The target was an HTH arsR-type domain-containing protein from Candidatus Spechtbacteria, possibly a single domain of it.

Target sequence: MGMSQQILEKLFDSPTKLRLLKLFLRNPGKKFSLKDIREKTLLKTAQINKELKKLEDIKIIQIRKQRGKRDKLFQLNMGFIFIKELQNLILKSSPTDQDKMTQKLRGLGGIKLAVLSGVFIRHDNEDVRADLLLVGDRVNDKRLAGFMKNLEAEAGTEIDYAVFDNEEFQYRQKMFDRFLRDILEKPHKKLINKIIK

Starting nanobody binder, numbered sequentially along the chain: QVQLVESGGGLVQPGGSLRLSCVASGFTDSGFRANWFRQAPGKEREFVAGVQGDRSITYYADSVKGRFTVSRDDAKNTVYLQMNSLKPEDTGVYYCKRYINDLGETLWGQGTQVTVSS

All structures and binding effects described here came from computational prediction, not from laboratory measurement.

## Candidate 1: Y99D

With Y99D, the binder was predicted to bind much less strongly than the starting sequence, which served as the first working design. Tyr99, in CDR3, had rested against the target's loop residues Arg138 and Val139. The aspartate variant could not be placed reliably on the target. Replacing a broad ring with a short carboxylate probably removed useful packing, and the substitution was discarded.

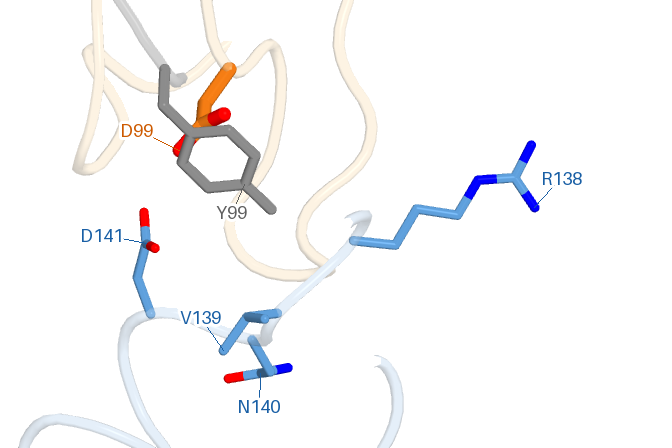
Y99D beside target Arg138, Val139, Asn140 and Asp141, with the old side chain gray, the new one orange and the target's residues blue. The close-ups each come from a single predicted structure, whose polar contacts are dashed; a bond that most other predictions lack is treated as absent in the text.

## Candidate 2: F32K

The F32K mutant looked like a large step backward in the prediction. In CDR1, Phe32 had packed against target Asp141 and formed a backbone hydrogen bond to it. Although lysine might seem a natural partner for aspartate, no dependable complex emerged. The ring may have helped shape the loop in a way a flexible chain could not. Phe32 was retained.

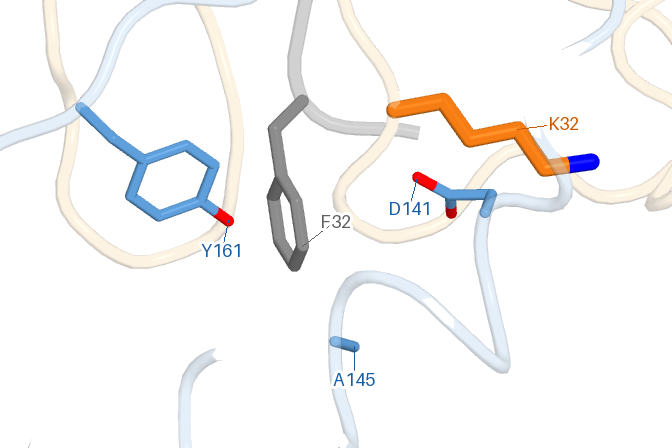
F32K with target Asp141, Ala145 and Tyr161.

## Candidate 3: Q52I

Compared with the working design, the computed outcome for Q52I was essentially a wash. Gln52, in CDR2, had lain against Ala162 and Val163 on a target strand and hydrogen-bonded to the Val163 backbone. Isoleucine cannot make that side-chain bond and only grazed target Tyr161 and Val163. The contacts did not explain why this loss cost so little. The working design was unchanged.

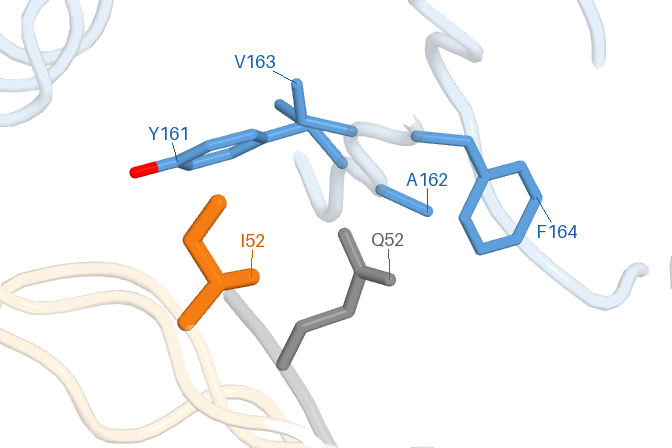
Q52I with target Tyr161, Ala162, Val163 and Phe164.

## Candidate 4: R55E

The predicted effect of R55E was strongly unfavorable for binding. Arg55, in CDR2, had formed salt bridges with target Glu152 and Glu158 while packing against the latter. The variant had no well-defined pose. Reversing the charge presumably exchanged attraction to this acidic patch for repulsion, and arginine was kept.

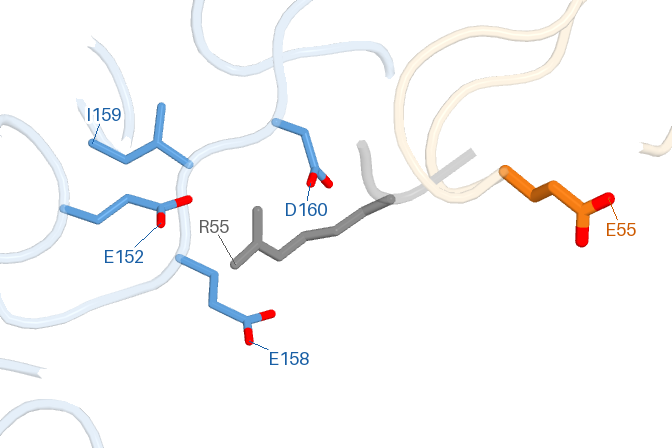
R55E laid onto the earlier design's pose, with target Glu152, Glu158, Ile159 and Asp160.

## Candidate 5: K97P and G104Y

Were K97P and G104Y adopted together, the target was expected to be held far more weakly. Both lay in CDR3, where Lys97 had formed a salt bridge with target Asp165 and the Gly104 backbone had hydrogen-bonded to target Arg138. The position of the variant on the target was uncertain. Proline removes the charge and constrains the backbone, while tyrosine adds bulk where there was none. Either could have been responsible, and neither was kept.

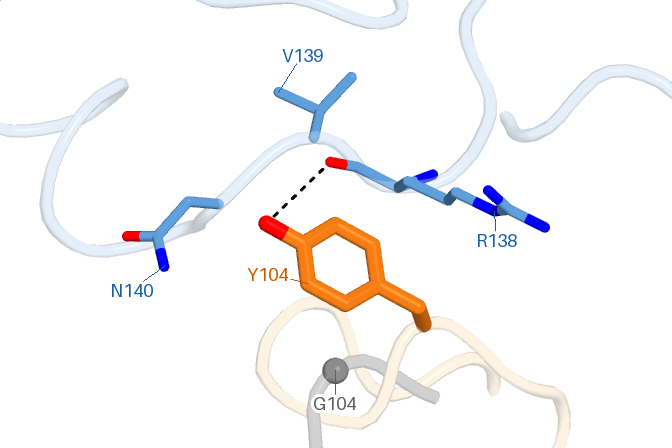
G104Y with target Arg138, Val139 and Asn140.

## Candidate 6: R55F

What R55F did to predicted binding was reduce it. Phenylalanine preserved a large side chain but could not reproduce the binder's salt bridges to target Glu152 and Glu158, and no convincing arrangement was found. The decline was milder than with glutamate, yet it suggested that bulk could not replace positive charge. The working design stood.

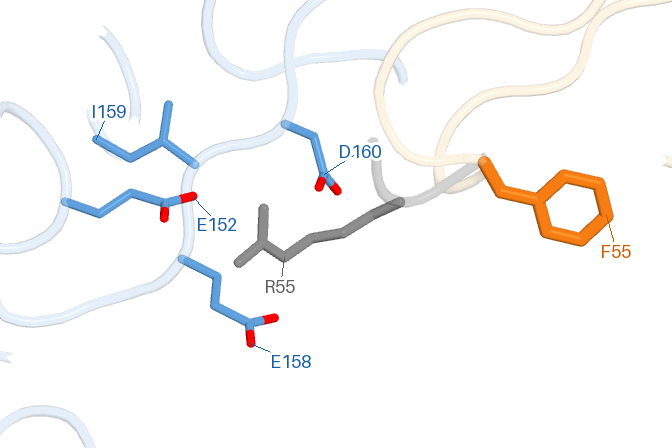
R55F laid onto the earlier design's pose, with target Glu152, Glu158, Ile159 and Asp160.

## Candidate 7: G53D

Carrying G53D, the binder was modelled as binding much less strongly. Gly53, in CDR2, had only brushed target Tyr161, and the variant did not settle into a trustworthy pose. So light a contact hardly explained the loss. The loop may have needed glycine's small size or its freedom of backbone conformation, and glycine was retained.

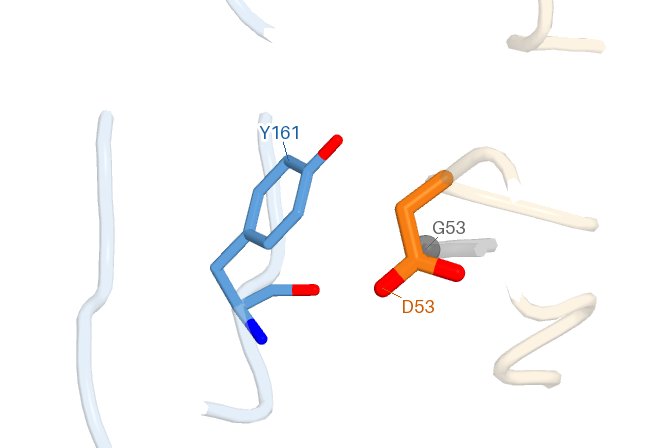
G53D beside target Tyr161.

## Candidate 8: R55A

The R55A mutant appeared to be a major setback for predicted binding. Alanine offered neither the reach nor the charge to engage target Glu152 and Glu158, and the complex was poorly defined. Because alanine introduces no repulsion, the result implied that the binder's arginine was itself contributing. It remained in place.

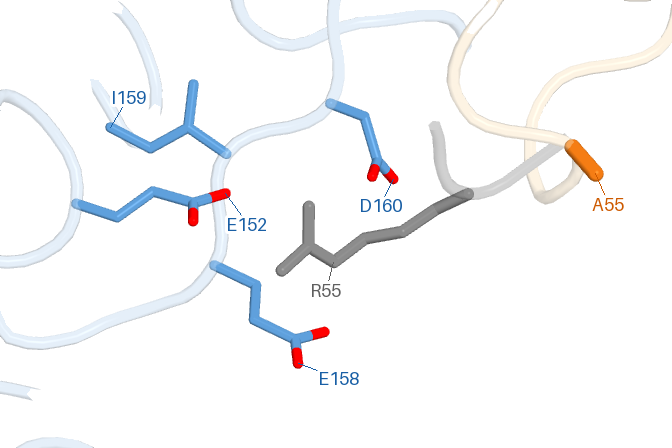
R55A laid onto the earlier design's pose, with target Glu152, Glu158, Ile159 and Asp160.

## Candidate 9: R55I

Against the working design, the computed outcome for R55I was a large loss. A branched hydrocarbon now replaced the arginine that had paired with the target's glutamates, and again no reliable pose resulted. Acidic, aromatic, small and aliphatic replacements had all fared worse, pointing to a need for positive charge, although the contacts did not show why phenylalanine suffered least. Arg55 stayed.

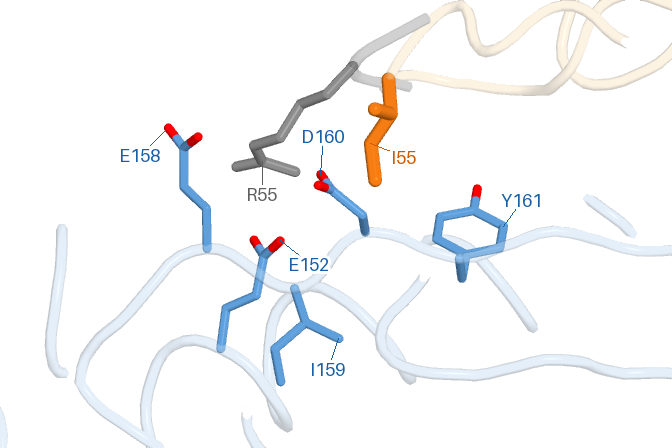
R55I with target Glu152, Glu158, Ile159, Asp160 and Tyr161.

## Candidate 10: I57L and D102E

The combined effect of I57L and D102E was predicted to be favorable for binding. In CDR2, Ile57 had packed against target Asp160 and Tyr161, whereas leucine packed against Asp160 alone. Binder position 102, in CDR3, made no persistent target contact as either aspartate or glutamate. These contacts did not account for the gain, and neither substitution could be credited separately. Both entered the working design.

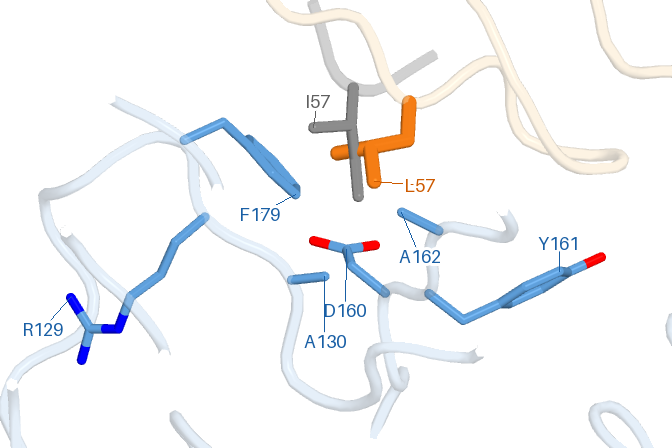
I57L with target Arg129, Ala130, Asp160, Tyr161, Ala162 and Phe179.

## Candidate 11: S56G

With S56G adopted, the target was expected to be held much more tightly. Neither serine nor glycine at this CDR2 position touched the target consistently, so the effect appeared to be indirect. Nearby, binder Asp54 gained packing against target Ala145. Binder Tyr99 gained a hydrogen bond to the target's Val139 backbone and packing against Asp141, while binder Arg33 lost a backbone hydrogen bond to Asp141. Glycine may have let CDR2 turn more comfortably and so reseat the binder. The substitution was carried forward.

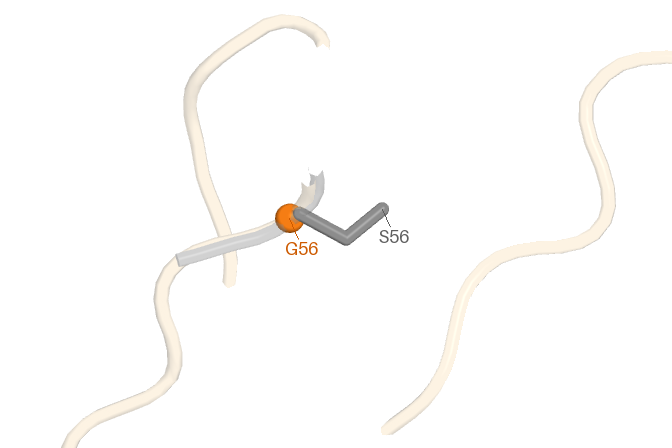
S56G, with no target residue close enough to be drawn.

## Candidate 12: D29Q and T106V

Together, D29Q and T106V reduced predicted binding. Asp29, in CDR1, had packed against target Lys142 and formed a salt bridge with it, but neutral glutamine merely skimmed target Asp141. Thr106, in CDR3, had hydrogen-bonded to target Asp165, which valine, lacking a hydroxyl, scarcely touched.

Binder Phe32 also lost its contacts with target Asp141 and Lys142. New polar contacts, from binder Lys97 to target Asp165 and from binder Tyr99 to target Asp165 and Glu168, apparently did not compensate. The blame could not be divided between the substitutions, and both were dropped.

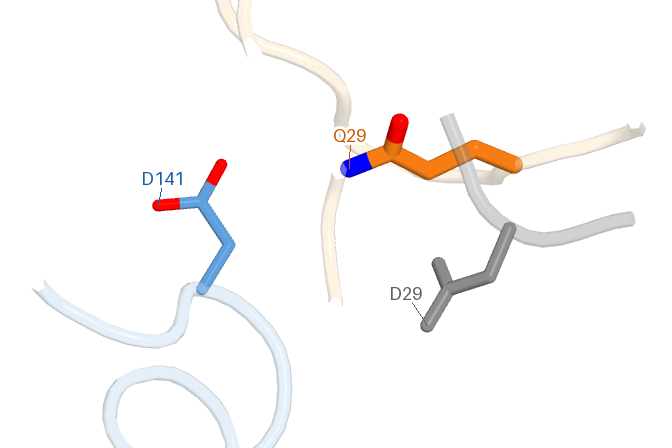
D29Q near target Asp141, with the old binder laid onto the new pose.

## Candidate 13: Q52N

After Q52N, the binder was predicted to bind more strongly. Asparagine preserved glutamine's packing against target Ala162 and Val163 and its hydrogen bond to the Val163 backbone. Binder Asp54 gained packing against target Tyr161, while binder Arg55 lost a hydrogen bond to the target's Ile159 backbone and binder Tyr99 ceased packing against target Arg138.

The shorter amide may have let CDR2 fit the strand more snugly. Since isoleucine had been tolerated in an earlier background, fit seemed a likelier explanation than the hydrogen bond alone. Asn52 joined the working design.

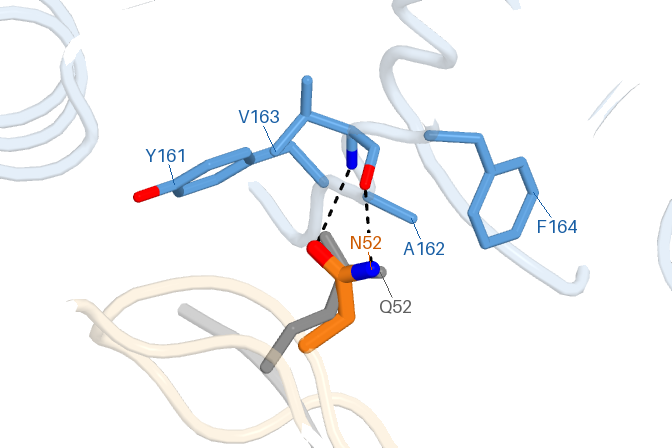
Q52N with target Tyr161, Ala162, Val163 and Phe164.

## Candidate 14: L57S

The L57S mutant looked like a large step backward in computed binding. By this stage binder Leu57 packed against target Asp160 and Phe179, but serine made only glancing contact with Asp160 and Tyr161. Hydrogen bonds from binder Asp54 to target Tyr161 and from binder Asn101 to target Asn140 also disappeared, although the Arg55 and Tyr99 contacts lost with Q52N returned. The position seemed to need the nonpolar bulk that leucine or isoleucine supplied, and leucine was kept.

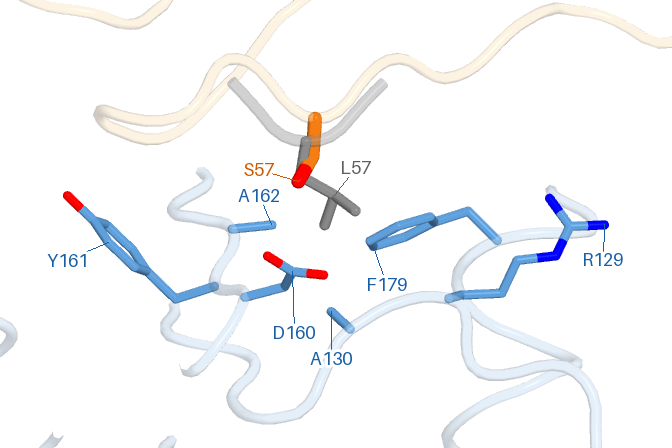
L57S with target Arg129, Ala130, Asp160, Tyr161, Ala162 and Phe179.

## Candidate 15: G53P

Relative to the working design, the predicted outcome for G53P was a heavy loss. Proline packed against target Asp141 and Tyr161, where glycine had only lightly met Tyr161. Binder Arg33 and Asn52 gained hydrogen bonds, but binder Phe32 lost its hold on target Asp141 and Lys142, and binder Asp54 came close to the like charge of target Glu152. As with aspartate, a side chain here probably crowded or distorted the loop, so the added contact brought no benefit. Glycine remained.

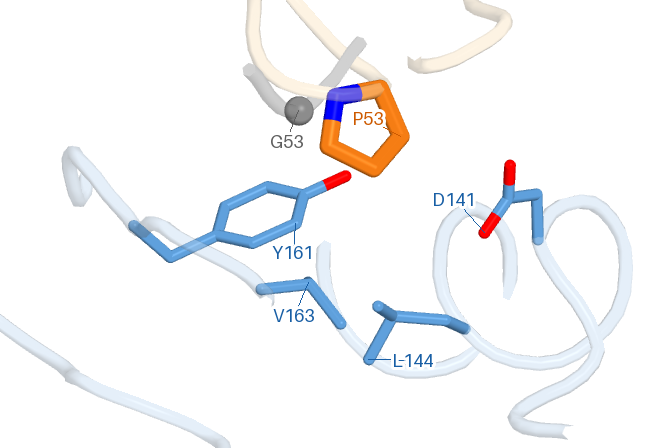
G53P with target Asp141, Leu144, Tyr161 and Val163.

## The resulting design

The best design carried Q52N, S56G, I57L and D102E. It was predicted to bind far better than the starting nanobody, with a confidently modelled interface.

Final sequence: QVQLVESGGGLVQPGGSLRLSCVASGFTDSGFRANWFRQAPGKEREFVAGVNGDRGLTYYADSVKGRFTVSRDDAKNTVYLQMNSLKPEDTGVYYCKRYINELGETLWGQGTQVTVSS

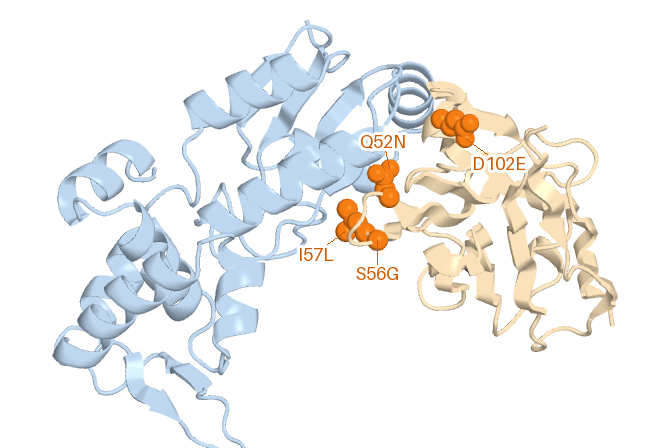
The whole final complex, with the target pale blue, the binder pale orange and the side chains that differ from the start as orange spheres.

The predictions favored a CDR2 fitted closely to the target's strand around Tyr161 to Val163. In the binder, this meant a short amide at 52, glycine at 53 and 56, and a bulky aliphatic residue at 57 against target Asp160 and Phe179. Binder Arg55 met the acidic patch of target Glu152, Glu158 and Asp160. Around target Val139 to Lys142, aromatic residues were favored at binder positions 32 and 99, supported by binder Asp29, Arg33 and Asn101. Binder Phe37, Phe47 and Tyr59, never varied, covered the target surface formed by Phe164, Tyr171, Arg172 and Phe179.

The predictions argued against removing the positive charge at binder position 55, replacing the rings at 32 or 99 with charged side chains, giving 53 a side chain, or making 57 small and polar. They also disfavored the paired changes that removed the binder's polar partners for target Asp165, though those effects were never isolated.